Researcher: The target is an acetyltransferase from Hyphomicrobiales, possibly one domain of it: MPDEIRDNKAESRFEIDADGELAVAYYRREPGVMIFTHTETPYRLQGQGVASRLIRGALEAARAEGLKVVPRCSFVSAYMARHPEFNDLLA

The starting design is a 92-residue minibinder: DDELFRRFLRLARRNRRRARRRGLGREFEELFRLSRRDQRRVFRLFKRFVANDFDVEEDDDDFFDEIFEEFADSNADEFINLVLRALPRVLQ

Here is the predicted structure of the unmutated complex.
């Protein structure tokens, strides 16, 4: 079963849970905009493509909500620069 | 090429104290006892792990230039973890 991305609104972060470990992408919400501020991947999940799945899932969620994106986290910024299908989300 | 590797080593040196505070000092210090050739092998594995995580190419130097700022500023623990993941594969 693939790991599901979850929007933890209480903590203002998207999460992927794998084997009891969380990869997280923190955000701040402004009117019409989601600002990605920080991304963390724990040791046991590193090197397995989890970060890219998390970032892609977070961007798709922002699109589904009709939000524009401000990538203040370099990981999200670099991901978007290499995945032009998300260029329309840039605020 | 050599500039990214030098940035990698500078960042690793900056994180020696942090690794010690986490109880990982002994393991992390192994990087600095390696030959330059083996340090480059650690760096190549580090890049491979990061590239796999972010779906980028290992030779995408612009990507690595950008994310080194993030590791320096707010993801120091993840940097240390990636180095410690790479080290055993070189030390055997």
């Amino acid at each position: 079963m693939p790991d599901e991305i979850r929007d933890n609104k209480a903590e203002s972060r998207f999460e992927i849970d794998a084997d009891g470990e969380l990869a997280v992408a923190y955000y701040r919400r402004e009117p019409g905009v989601m600002i990605f501020t920080h991304t963390e991947t724990p040791y046991r999940l590193q090197g397995q493509g989890v970060a890219s799945r998390l970032i892609r899932g977070a961007l798709e969620a922002a699109r589904a909500e009709g939000l524009k994106v401000v990538p203040r986290c370099s990981f999200v910024s670099a991901y978007m620069a290499r995945h032009p299908e998300f260029n329309d989300l840039l605020a | 090429d050599d500039e990214l590797f030098r940035r990698f080593l500078r960042l690793a040196r900056r994180n020696r104290r942090r690794a010690r505070r986490r109880g990982l000092g002994r393991e992390f210090e192994e990087l600095f006892r390696l030959s330059r050739r083996d340090q480059r092998r650690v760096f190549r594995l580090f890049k491979r792990f990061v590239a796999n995580d972010f779906d980028v190419e290992e030779d995408d130097d612009d990507f690595f230039d950008e994310i080194f700022e993030e590791f320096a500023d707010s993801n120091a623990d993840e940097f240390i973890n990636l180095v410690l993941r790479a080290l055993p594969r070189v030390l055997q």

How does it sit?

Modeller: Every structure here is predicted, and every binding outcome is inferred from those structures, not measured. Binder Asp53 hydrogen-bonds to the backbone of the target's Gly47–Gln48–Gly49 loop, while binder Phe54 rests against target Ala51, Ile55 and Phe75. The binder's fourth helix follows the target helix bearing Phe75 and Arg82, and its fifth reaches target Tyr43 and Gln46.

Researcher: The first step mutates the binder with Asp53Leu. Is predicted binding better, or not?

Modeller: Not. It's far worse, so the start remains the incumbent, our best design so far. Leucine's side chain cannot accept hydrogen bonds from the target loop, which probably explains why no reliable pose emerges.

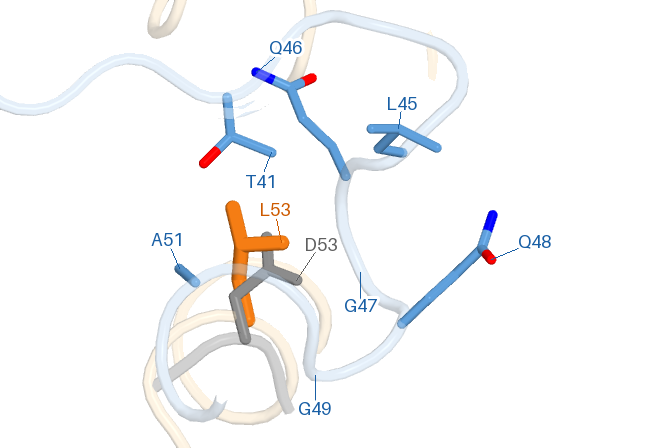
Asp53Leu overlaid on the earlier pose near target Gly47, Gln48 and Gly49, with the old side chain gray, the new orange and target residues blue. Throughout, dashed lines are the polar contacts of just the one model drawn; the text goes by what most predictions agree on, which may be fewer bonds.

Researcher: Is the modelled effect of Asp55Gly on affinity positive, negative, or null?

Modeller: Negative. Asp55, in a binder loop, only grazes target Ser52 and His83, and the variant's placement is uncertain, so contacts don't explain the loss.

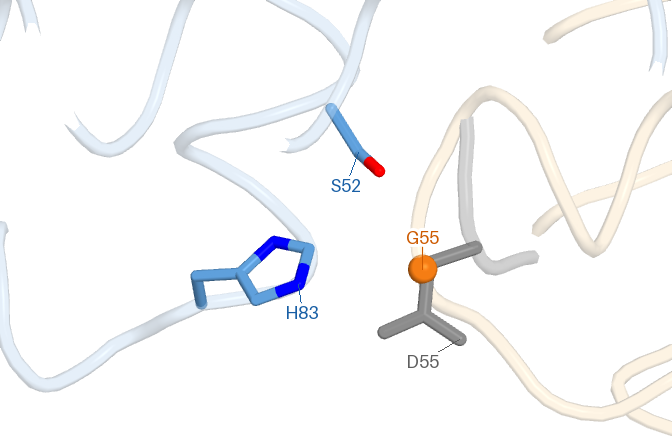
Asp55Gly beside target Ser52 and His83.

Researcher: Would Phe54Asp with Asp60Tyr be expected to raise or lower binding?

Modeller: Lower it, most likely by a lot, leaving no dependable pose. One mutation puts charge against a hydrophobic patch; the other removes a salt bridge to target Arg82. Either could be responsible.

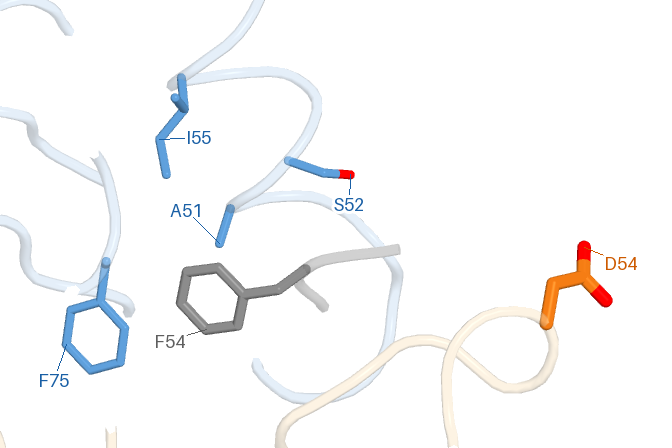
Phe54Asp overlaid on the earlier pose near target Ala51, Ile55 and Phe75.

Researcher: Is the Asp55Thr variant a stronger binder than the incumbent, or a weaker one?

Modeller: A weaker one, by prediction. Threonine removes the charge and adds branching near the loop backbone, but without a settled pose the cause is unclear.

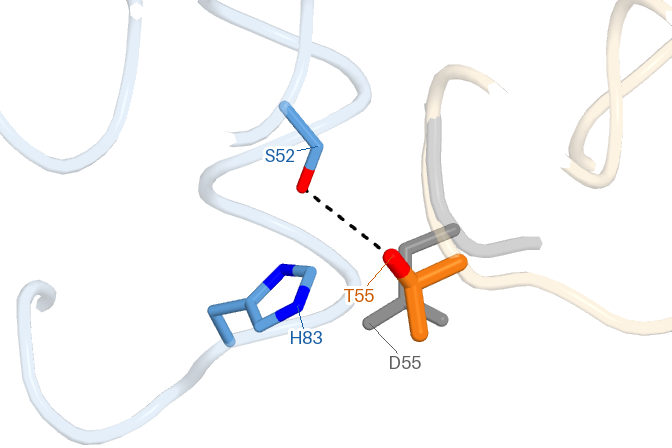
Asp55Thr beside target Ser52 and His83.

Researcher: How's predicted binding affected by Phe54Glu?

Modeller: Very negatively, with no trustworthy pose. This isolates binder position 54: the nonpolar patch around target Phe75 suits an aromatic ring and presumably cannot compensate for burying a carboxylate.

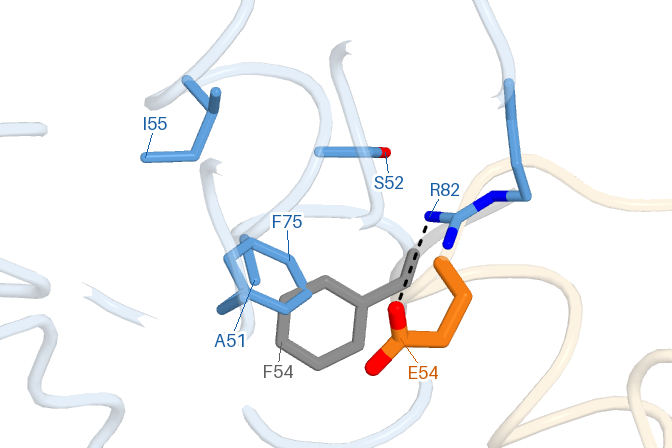
Phe54Glu near target Ala51, Ile55 and Phe75.

Researcher: Rate Pro88Arg: helps, hurts, or neutral?

Modeller: Helps, in the predictions, and it joins the incumbent. Proline has no lasting target contact, whereas arginine hydrogen-bonds to target Tyr43 and may also suit the fifth helix better. The gain comes despite binder Glu70 losing a hydrogen bond to target Ser74.

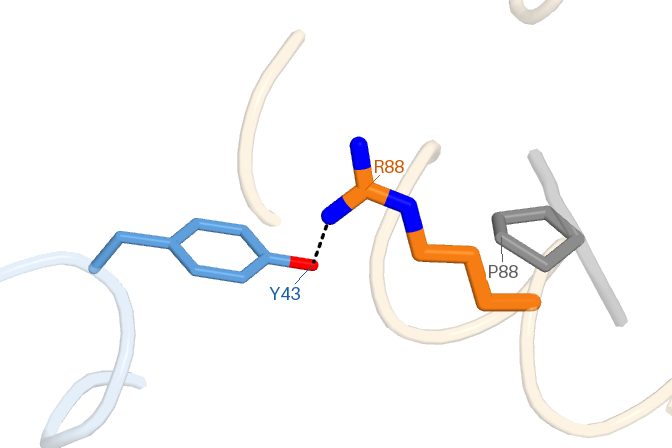
Pro88Arg beside target Tyr43.

Researcher: Is computed binding better after Asn52Ser with Leu82His?

Modeller: No, it's worse. Serine keeps the hydrogen bond to target Gly47's backbone, but loses asparagine's packing on that loop and a backbone hydrogen bond to target Ser52. Histidine, like leucine, lies against target Gln46. The lost contacts suggest the serine, though neither mutation is isolated.

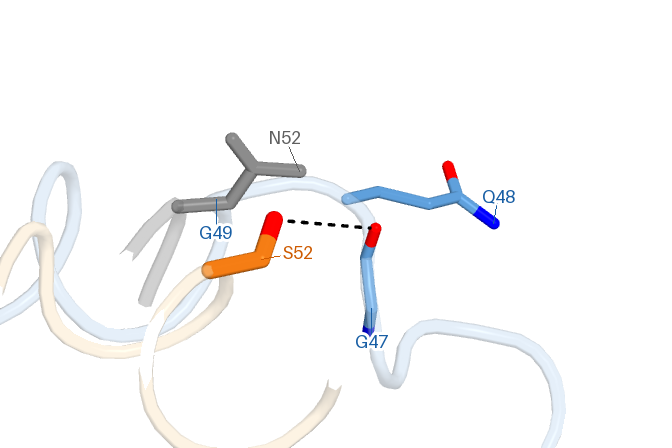
Asn52Ser beside target Gly47, Gln48 and Gly49.

Researcher: On this incumbent, is the effect of Asp55Gly positive, negative, or null?

Modeller: Strongly negative for predicted affinity. Binder Asp55 now makes a backbone hydrogen bond to target His83, while the variant cannot be placed reliably. Glycine has those backbone atoms too, so the cause remains uncertain.

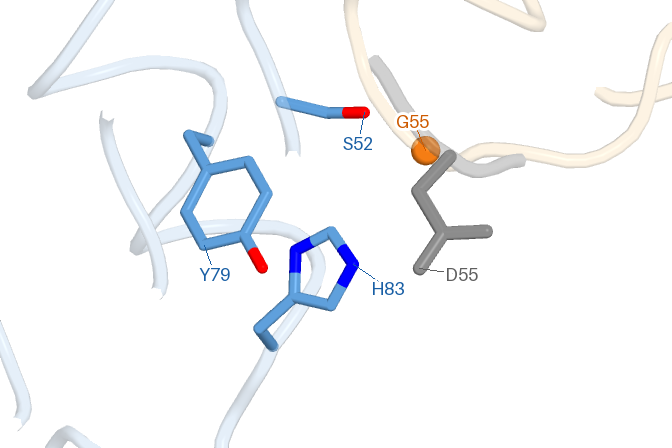
Asp55Gly near target Ser52, Tyr79 and His83.

Researcher: Should we expect Asp53Tyr with Asp55Ser to raise or lower binding?

Modeller: Lower it sharply, most likely. No convincing pose remains. A bulky ring replaces the carboxylate holding the target's Gly47 loop, plausibly echoing Asp53Leu, but the serine near target His83 may contribute.

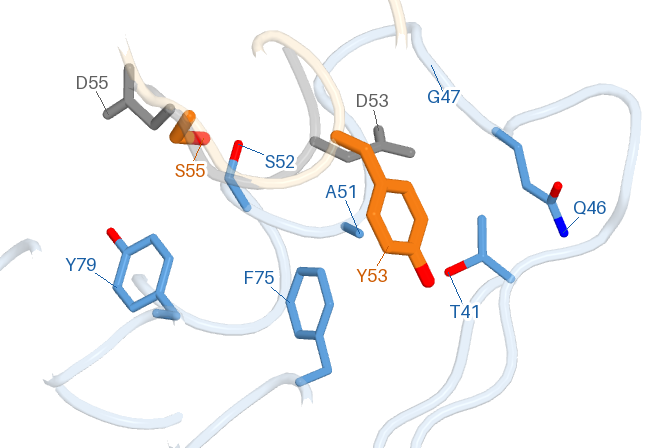
Asp53Tyr and Asp55Ser overlaid on the earlier pose near target Gln46, Gly47 and Ser52.

Researcher: Does Val56Asn with Arg85Ile make a stronger binder, or a weaker one?

Modeller: A weaker one, as modelled. Asparagine hardly reaches target Arg82, where valine packs. Isoleucine lies against target Tyr43 and Gln46 but loses arginine's hydrogen bond to the latter's backbone. Binder Asp55 gains a salt bridge to target Arg56, and binder Arg88 settles against target Tyr43, apparently without compensating.

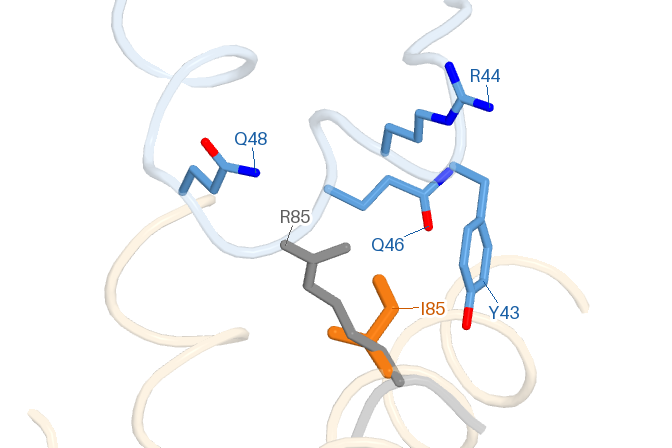
Arg85Ile near target Tyr43 and Gln46.

Researcher: How's binding affected by Asp55Asn?

Modeller: Very negatively, the predictions say. Asparagine is nearly aspartate's shape without the charge, yet the pose, with its backbone bond to target His83, becomes uncertain. The contacts offer no clear reason.

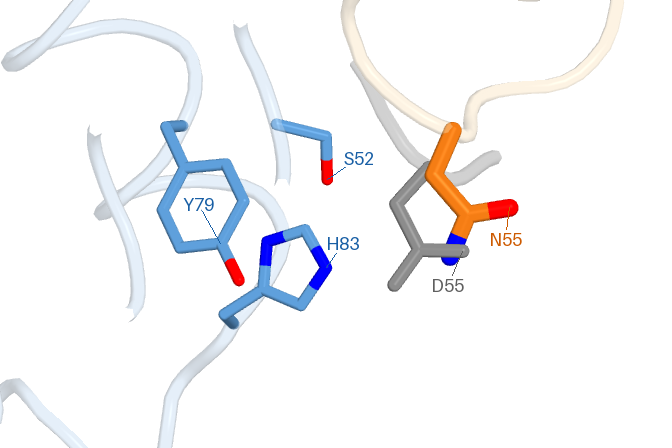
Asp55Asn near target Ser52, Tyr79 and His83.

Researcher: Does Arg85Leu help, hurt, or do nothing?

Modeller: It helps predicted binding and is carried forward. Leucine gives up the hydrogen bond to target Gln46, but still rests on target Tyr43 and adds a backbone hydrogen bond to it. Leucine suits helices better than isoleucine, though the earlier Arg85Ile came with Val56Asn, which clouds that comparison.

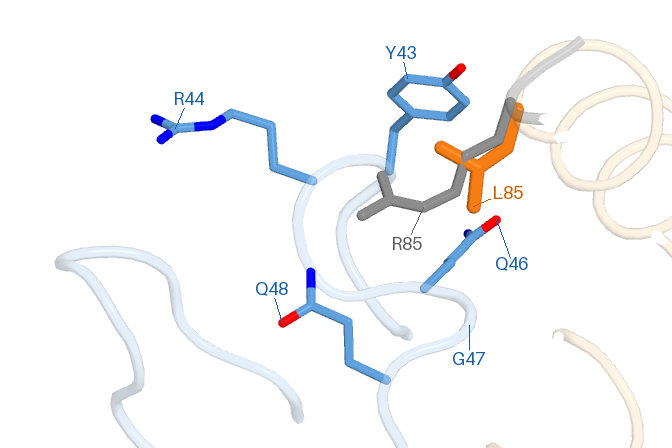
Arg85Leu near target Tyr43 and Gln46.

Researcher: With that leucine in place, is binding better after Asp55Gly, or not?

Modeller: Not. It's predicted to be worse. Both residues make the backbone hydrogen bond to target His83, so that contact doesn't account for the difference.

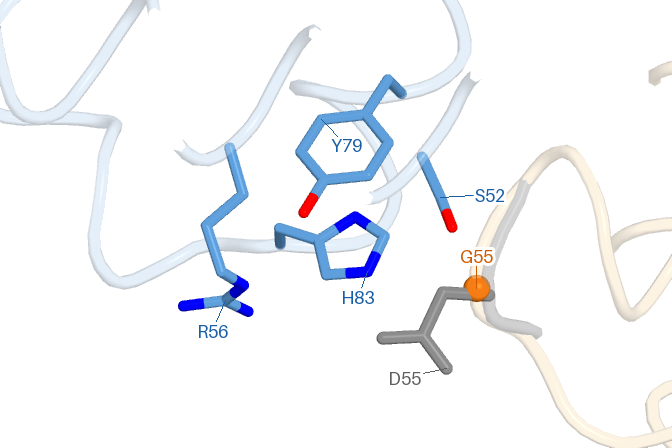
Asp55Gly near target Ser52, Arg56, Tyr79 and His83.

Researcher: The next step pairs Phe64Trp with Glu78Tyr. Positive, negative, or null?

Modeller: Positive for computed affinity, and both are kept. Glutamate only skims target Gln46, while tyrosine's broad ring packs against target Gln46 and Phe75. Binder Asn81 gains a hydrogen bond to that glutamine as binder Asp53 loses its packing there. Neither residue at binder position 64 steadily touches the target, so tyrosine is the likelier contributor, but that's unproven.

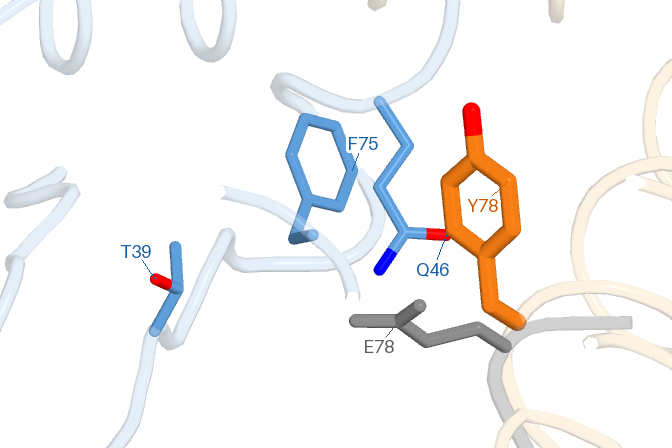
Glu78Tyr near target Thr39, Gln46 and Phe75.

Researcher: Would Phe54Ile with Tyr78Glu be expected to raise or lower binding?

Modeller: Lower it greatly, and the pose becomes doubtful. Both original rings touch target Phe75, with phenylalanine also meeting target Ala78 and tyrosine target Gln46. Removing both probably strips too much packing, though their shares can't be separated.

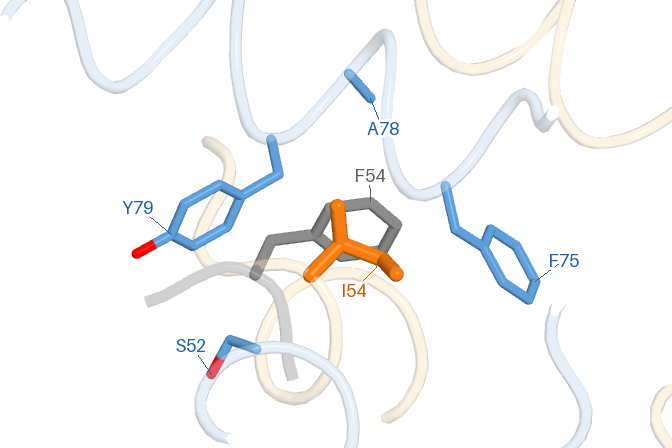
Phe54Ile near target Phe75, Ala78 and Tyr79.

Researcher: Which describes Asp62Trp with Phe63Asp: stronger than the incumbent, or weaker?

Modeller: Far weaker, as predicted. Tryptophan turns a glancing contact with target Arg82 into packing, but aspartate at binder position 63 largely abandons phenylalanine's contact there, and binder Asp60 loses its salt bridge. Binder Phe54 gains packing on target Tyr79, seemingly too little to offset the disruption.

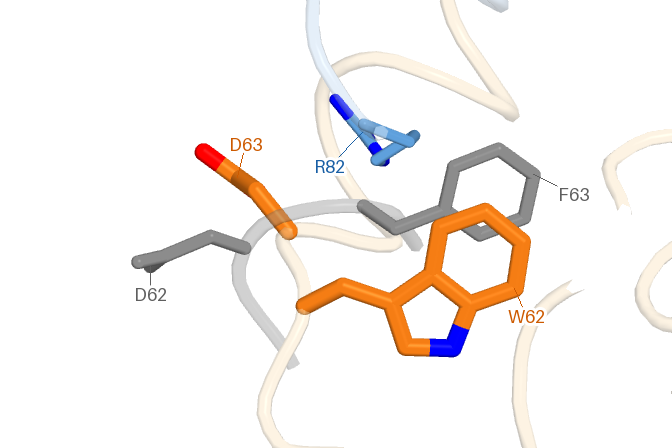
Asp62Trp and Phe63Asp beside target Arg82.

Researcher: How's the present incumbent's binding affected by Asp55Gly?

Modeller: Positively, in the predictions, so it's kept. The backbone hydrogen bond to target His83 goes, and glycine only brushes the target. Elsewhere, binder Asp53 shifts its packing from target Ala51 to Gln46, and binder Phe54 from target Ala78 to Ser74. Binder Phe63 picks up target Ala78, while binder Asn52 leaves target Gln48. Glycine's flexibility may permit a resettling that pays only once Trp64 and Tyr78 are in the binder.

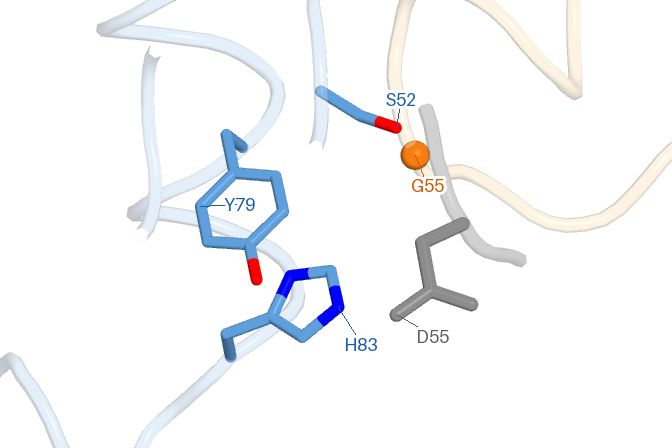
Asp55Gly near target Ser52, Tyr79 and His83.

Researcher: Which design is best overall?

Modeller: The one carrying Asp55Gly, Phe64Trp, Glu78Tyr, Arg85Leu and Pro88Arg. Its interface is confidently modelled, and it is predicted to bind far better than the start: DDELFRRFLRLARRNRRRARRRGLGREFEELFRLSRRDQRRVFRLFKRFVANDFGVEEDDDDFWDEIFEEFADSNADYFINLVLLALRRVLQ

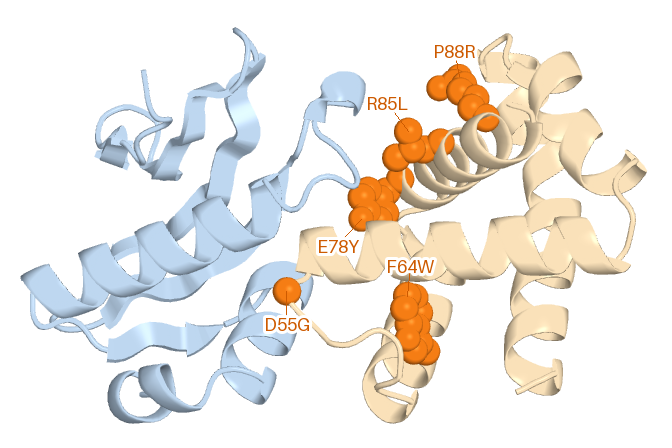
The final complex, target pale blue and binder pale orange, with side chains that differ from the start as orange spheres.

Researcher: What does this target want from a binder?

Modeller: The predictions favor aspartate at binder position 53, accepting hydrogen bonds from the target's Gly47–Gly49 backbone, with binder Asn52 alongside. They favor aromatic rings at binder positions 54 and 78 around target Phe75. Target Arg82 is best met by binder Asp60's charge and packing from binder Val56 and Phe63. For target Tyr43, they favor nonpolar leucine at binder position 85 and hydrogen-bonding arginine at 88.

They argue against leucine or tyrosine at binder position 53, acids at 54, and dismantling the contacts around target Arg82. Binder position 55 depends on context: every replacement fares worse in the earlier designs, and glycine is favored only with all the other retained mutations present.